The target is a YwqK family antitoxin from a Pseudomonadota toxin-antitoxin system.

Target sequence: MNKYLKLSLILFLIYSCSTNEVKEPVDCVNMVYKEGMAYFEDQVFSGSCIVYTGDKKMNQLLSFKRGAPSGVHEGYYYPGEELEFRGNRKRGEIHGDYQRYHLNGEVHMSGKLKKGFRVGLWSIYDNKGKLLEERKYFNGKIIDSTTYINE

Starting binder sequence: MSLLTKTYIILGQFQNPFAQADSPKAQKEVLKGLKKFAKKIKKLAKKDPKFKDALKEAEKRVKKYQKFLEEQ

Every structure and mutational effect here is inferred from computed predictions, not measured.

## Mutant 1

The binder changes glutamine 15 to valine and alanine 19 to tyrosine, both in its first helix. Gln15 hydrogen-bonds to the target's Arg89 and Gly92 backbone; Ala19 rests against target Tyr98 and Leu113. Where is this mutant predicted to land relative to the starting design?

Result: Far below it. No reliable pose emerges. Lost hydrogen bonds or crowding by tyrosine could be responsible.

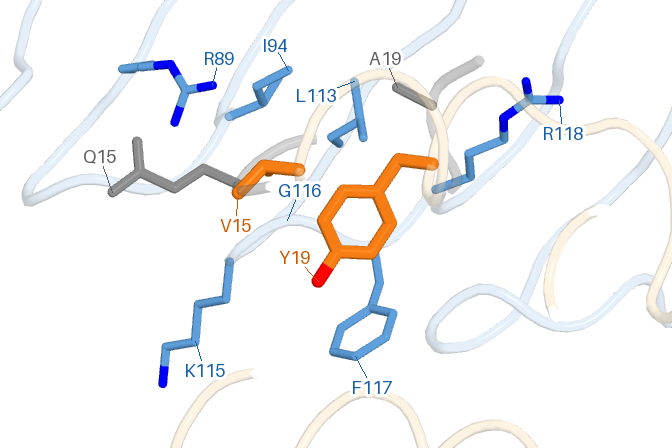
Glutamine 15 to valine and alanine 19 to tyrosine near target Arg89, Leu113 and Arg118, with old side chains gray, new ones orange and target residues blue. Dashes in these pictures mark polar contacts in a single prediction; the description keeps to bonds found in a majority of the models.

## Mutant 2

In the third helix, aspartate 53 becomes tyrosine and phenylalanine 68 becomes tryptophan. Asp53 touches target Glu35, and Phe68 lies against target Phe117 and Gly140. Should this pair be prioritized?

Result: Yes; predicted binding rises sharply, making this the current lead. Both residues keep their partners, and Trp68 adds a hydrogen bond to the target's Asn139 backbone. Removing an acid beside Glu35 may also help, though neither mutation is tested alone.

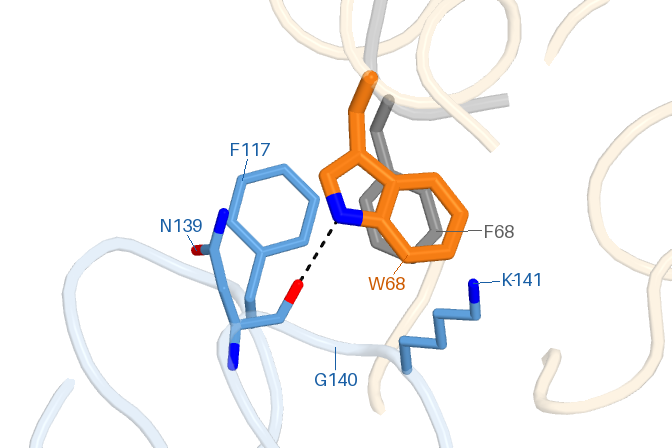
Phenylalanine 68 to tryptophan beside target Phe117, Asn139 and Gly140.

## Mutant 3

Glutamine 15, hydrogen-bonded to target Arg89 and the Gly92 backbone, becomes glutamate. Does this impair predicted binding?

Result: Yes. Glu15 forms a salt bridge with Arg89 but loses the Gly92 bond. The site probably favors an amide, which can donate a hydrogen bond to a backbone carbonyl as a carboxylate cannot.

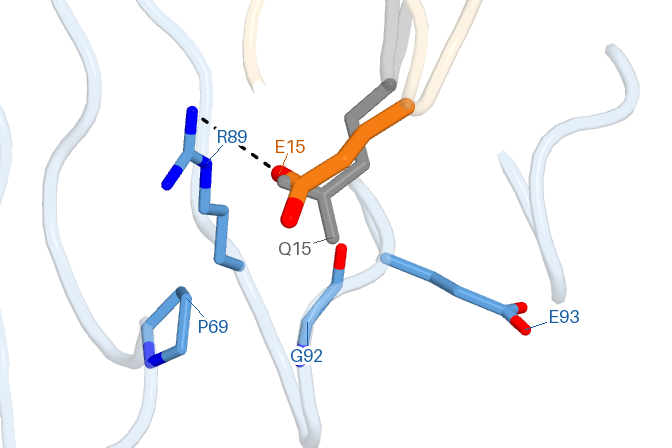
Glutamine 15 to glutamate near target Arg89, Gly92 and Glu93.

## Mutant 4

Glutamine 72, the binder's last residue, only grazes target Lys141. Evaluate glutamine 72 to tryptophan: is the predicted binder better, worse or equivalent?

Result: Much worse, with no dependable placement on the target. So light an original contact does not explain the drop.

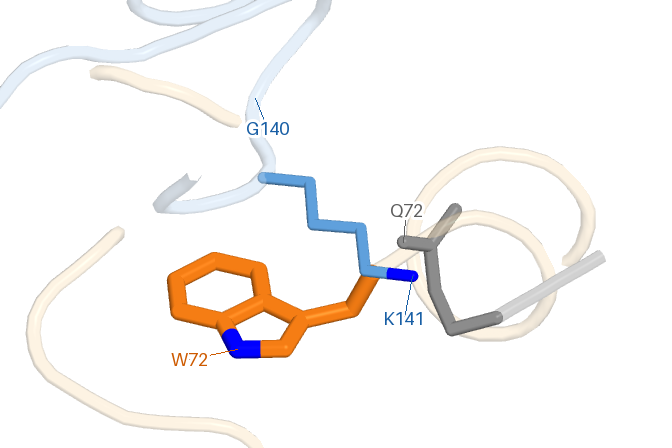
Glutamine 72 to tryptophan, overlaid on the earlier pose beside target Gly140 and Lys141.

## Mutant 5

Tyrosine 8, in the first helix, lies against target Tyr33 and Gly36. True or false: tyrosine 8 to methionine boosts predicted affinity.

Result: False; it falls. Met8 keeps Tyr33 but misses Gly36, and the binder's Gln15 and Asp22 lose bonds to target Arg89 and Arg118. The ring may help seat the helix in this particular lead.

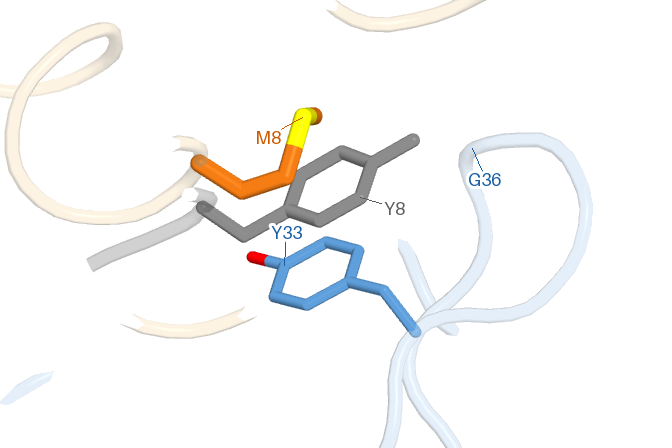
Tyrosine 8 to methionine beside target Tyr33 and Gly36.

## Mutant 6

Glutamine 13, in the first helix, brushes target Asn59 and Gln60. Where is glutamine 13 to tyrosine predicted to land relative to the current lead?

Result: Far below it. Tyr13 finds no lasting partner and the binder shifts, losing contacts with target Cys28, Val29 and Met31 and bringing its Arg61 near the like-charged target Arg89. The ring may not fit the original pose.

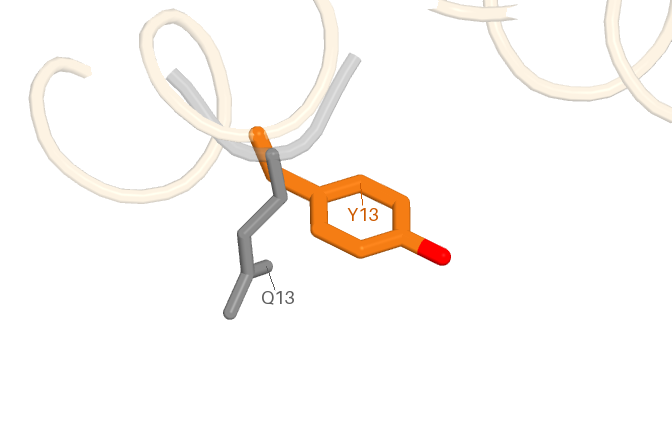
Glutamine 13 to tyrosine, with the old binder overlaid on the new pose and no target residue close enough to draw.

## Mutant 7

This mutant combines tyrosine 8 to methionine with glutamine 15 to glutamate. The original residues touch target Tyr33 and Gly36, and Arg89 and Gly92, respectively. Should the combination be prioritized?

Result: No; predicted binding falls, as with each mutation alone. Met8 again misses Gly36. Glu15 now hydrogen-bonds to the target's Ile94 backbone but sits near Glu93, where charge repulsion is likely.

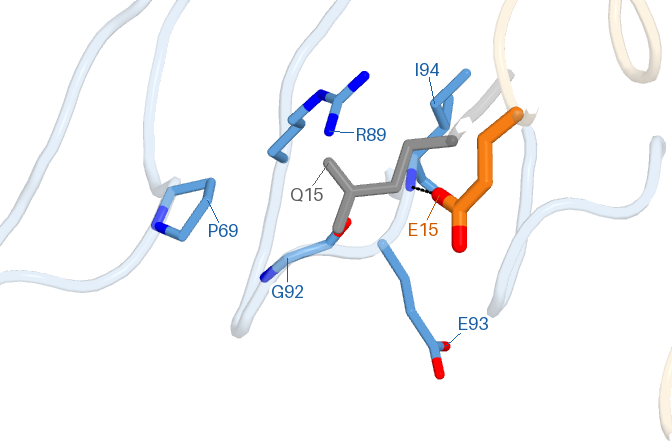
Glutamine 15 to glutamate near target Arg89, Glu93 and Ile94.

## Mutant 8

Lysine 64 to valine accompanies glutamine 72 to tryptophan. Lys64, in the third helix, salt-bridges to target Glu93, hydrogen-bonds to the Lys115 backbone and leans on Phe117; Gln72 skims target Lys141. Does the pair impair predicted binding?

Result: Yes, severely, leaving no credible pose. Trp72 does this alone, so the effect of Val64 cannot be read.

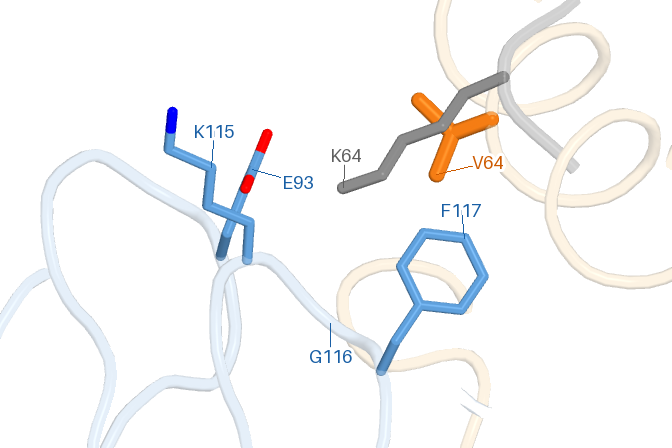
Lysine 64 to valine, overlaid on the earlier pose near target Glu93, Lys115 and Phe117.

## Mutant 9

Glycine 12 becomes proline and lysine 64 becomes tyrosine. The Gly12 backbone, in the first helix, hydrogen-bonds to target Arg89; Lys64 meets target Glu93, Lys115 and Phe117. Is the predicted binder better, worse or equivalent?

Result: Much worse, and its position on the target is uncertain. Proline may distort the helix, or tyrosine may fit poorly; the two cannot be separated.

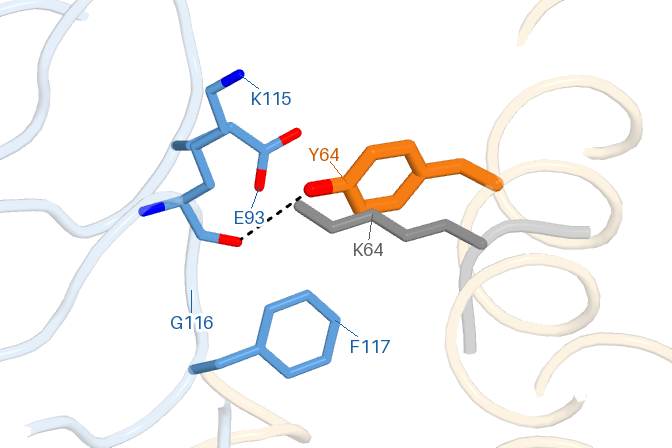
Lysine 64 to tyrosine near target Glu93, Lys115 and Phe117.

## Mutant 10

In the first helix, asparagine 16 becomes glutamine and alanine 19 becomes valine. Asn16 touches target Ile94, while Ala19 touches Tyr98 and Leu113 and bonds through its backbone to Arg118. True or false: the pair boosts predicted affinity.

Result: True, and it becomes the current lead. Gln16 hydrogen-bonds to target His73 and Tyr98 and contacts Phe85. Val19 adds Ile94 to its partners, and the binder's Gln15 trades Arg89 for Ile94. Longer polar reach and fuller hydrophobic packing may both contribute.

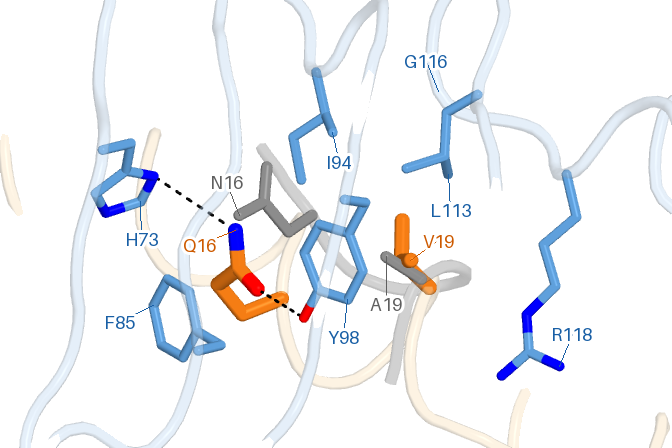
Asparagine 16 to glutamine and alanine 19 to valine among target His73, Phe85, Ile94, Tyr98 and Leu113.

## Mutant 11

Glutamine 15 becomes valine and, further along the helix, glutamine 20 becomes lysine. Gln15 hydrogen-bonds to the target's Gly92 and Ile94 backbones; Gln20 bonds to Tyr98 and touches Arg100. Where is this mutant predicted to land relative to the current lead?

Result: Far below it. Val15 keeps only its packing against Ile94. Lys20 swaps the Tyr98 bond for a salt bridge with target Glu84, and the binder's Gln16 loses its bond to His73. Lost hydrogen bonds probably outweigh the new charge pair.

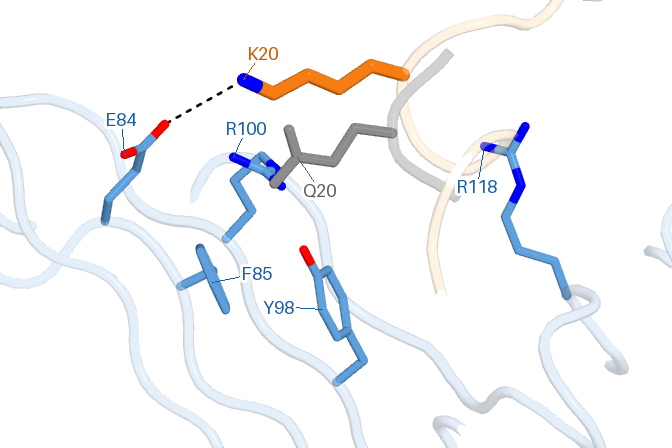
Glutamine 20 to lysine near target Glu84, Tyr98 and Arg100.

## Mutant 12

Proline 17 lies in the first helix and has no consistent contact with the target. Should proline 17 to leucine be prioritized?

Result: Yes; predicted binding rises, and this is now the current lead. Contacts do not explain the gain: Leu17 has no regular partner either, and a few are lost, including binder Tyr8 with target Gly36. Leucine may steady the helix by restoring the backbone hydrogen bond that proline cannot donate.

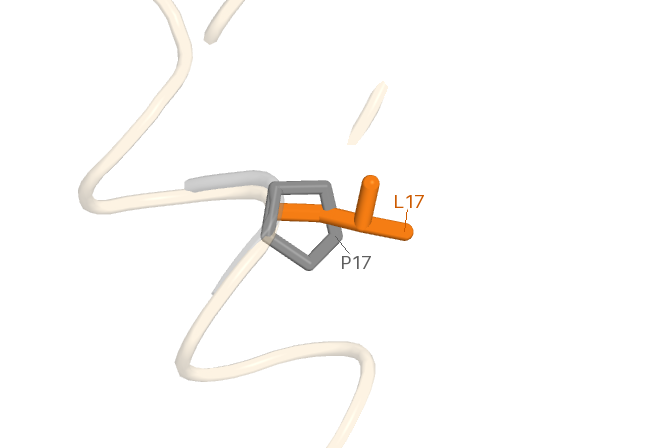
Proline 17 to leucine, with no target residue close enough to draw.

## Mutant 13

Tyrosine 8 becomes methionine and tryptophan 68 returns to phenylalanine. Tyr8 now touches only target Tyr33; Trp68 lies against Phe117 and Gly140 and bonds to the Asn139 backbone. Does the pair impair predicted binding?

Result: No; it stays about level, and the lead is unchanged. Met8 keeps Tyr33. Phe68 loses the hydrogen bond but retains the packing and adds target Lys141, suggesting that an aromatic ring suffices here.

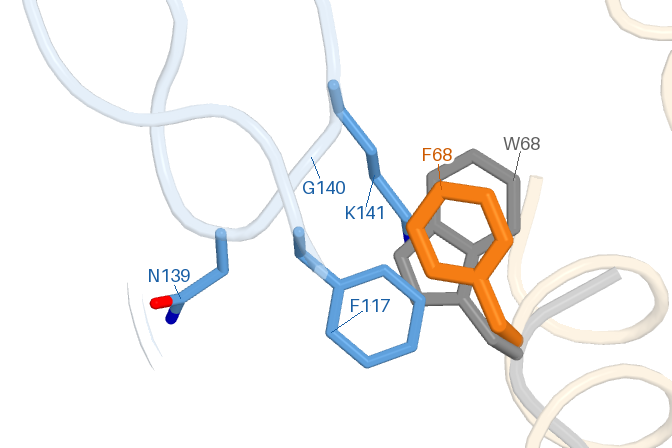
Tryptophan 68 to phenylalanine beside target Phe117, Asn139, Gly140 and Lys141.

## Mutant 14

Glutamine 20 becomes arginine and tyrosine 53 becomes phenylalanine. Gln20 bonds to target Tyr98 and touches Arg100; Tyr53 rests on target Glu35 and Gly36. Is the predicted binder better, worse or equivalent?

Result: Equivalent, so the lead stays. Phe53 keeps both contacts, suggesting the hydroxyl is dispensable. Arg20 loses Tyr98 and salt-bridges to target Glu84, a gain perhaps offset by nearby Arg100. This tolerance of a positive charge makes Val15 the likelier culprit in mutant 11.

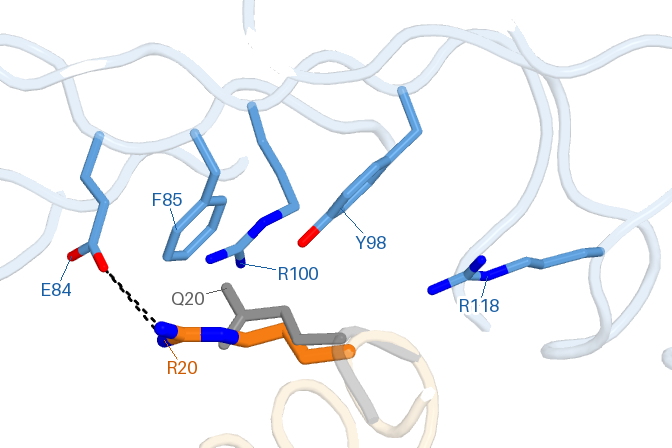
Glutamine 20 to arginine near target Glu84, Tyr98 and Arg100.

## Mutant 15

Tyrosine 8, resting on target Tyr33, becomes methionine, this time alone. True or false: this boosts the current lead's predicted affinity.

Result: False; it stays about level, and the mutation is not kept. Met8 preserves the Tyr33 contact. Unlike in mutant 5, there is no Gly36 contact to lose, which may explain the difference.

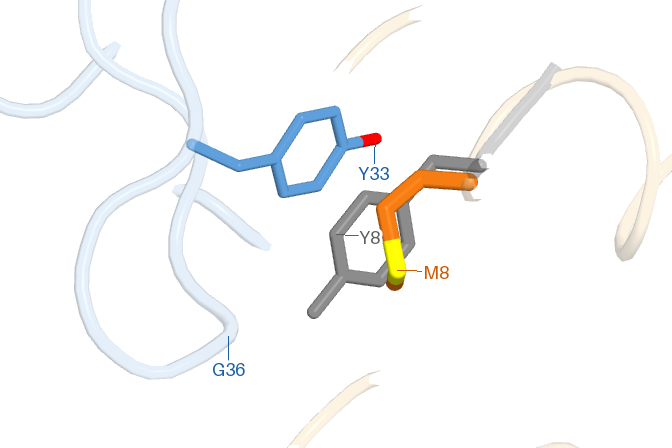
Tyrosine 8 to methionine near target Tyr33 and Gly36.

## Mutant 16

Alanine 21 becomes aspartate and lysine 64 becomes methionine. Ala21, in a loop, grazes target Arg118; Lys64 engages target Glu93, Lys115 and Phe117. Where is this mutant predicted to land relative to the current lead?

Result: On par, leaving the lead in place. Asp21 still only skirts Arg118, and Met64 keeps just Phe117. Packing may matter more than charge at position 64, although Asp21 or small rearrangements elsewhere could be compensating.

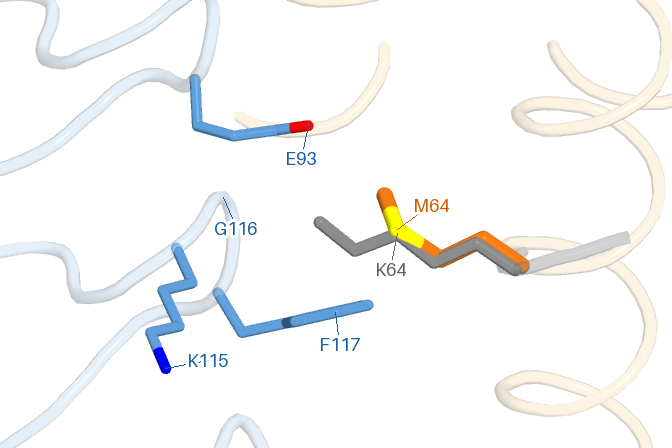
Lysine 64 to methionine near target Glu93, Lys115 and Phe117.

## Mutant 17

In the first helix, threonine 5 becomes arginine and tyrosine 8 becomes isoleucine. Both touch target Tyr33, and Thr5 hydrogen-bonds to the Met31 backbone. Should the pair be prioritized?

Result: No; predicted binding falls steeply and the pose moves. Arg5 salt-bridges to target Asp27 and contacts Val29 and Tyr52, while Ile8 meets Val51. Both leave Tyr33, as does the binder's Leu4. Losing that anchor probably outweighs the new contacts, though neither mutation can be singled out.

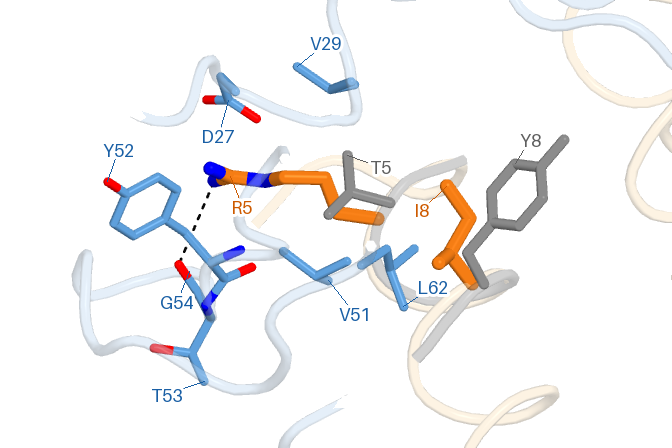
Threonine 5 to arginine and tyrosine 8 to isoleucine near target Asp27, Val29, Val51 and Tyr52, with the old binder overlaid on the new pose.

## What the target favors

The best design is mutant 12, predicted to bind far better than the start. It carries asparagine 16 to glutamine, proline 17 to leucine, alanine 19 to valine, aspartate 53 to tyrosine and phenylalanine 68 to tryptophan.

Final binder sequence: MSLLTKTYIILGQFQQLFVQADSPKAQKEVLKGLKKFAKKIKKLAKKDPKFKYALKEAEKRVKKYQKWLEEQ

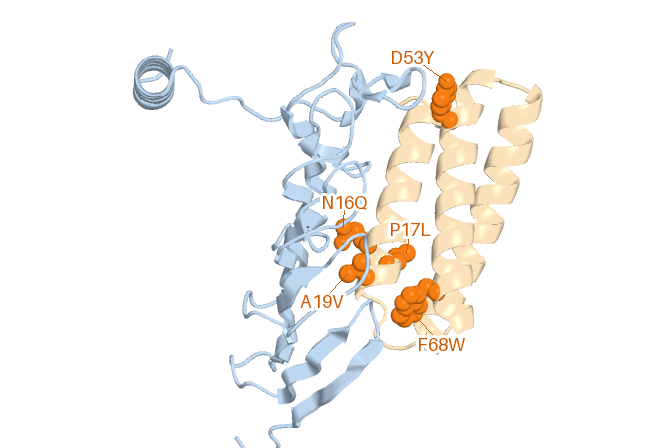
The final complex, with the target pale blue, the binder pale orange and side chains that differ from the start as orange spheres.

The predictions favor a first helix that holds target Tyr33 through Leu4, Thr5 and a tyrosine or, in the final design, methionine at position 8. Further along, they favor glutamine at 15 for the target's Gly92 backbone, glutamine at 16 for His73 and Tyr98, and a compact hydrophobic residue at 19 for Ile94, Tyr98 and Leu113. Leucine is preferred to proline at 17. The binder's Asp22 pairs with target Arg118 and Arg135, though its importance is untested.

In the third helix, the predictions favor aromatic rings at 53, against target Glu35 and Gly36, and at 68, against Phe117 and Gly140. A long, flexible side chain, lysine or methionine, suits position 64.

They disfavor glutamate at 15, tyrosine at 13 and tryptophan at 72. Valine at 15 or 64, tyrosine at 19 or 64, lysine at 20, proline at 12, arginine at 5 and isoleucine at 8 are suspect, but appear only in double mutants. None of the mutants whose new side chain forms a salt bridge improves predicted binding.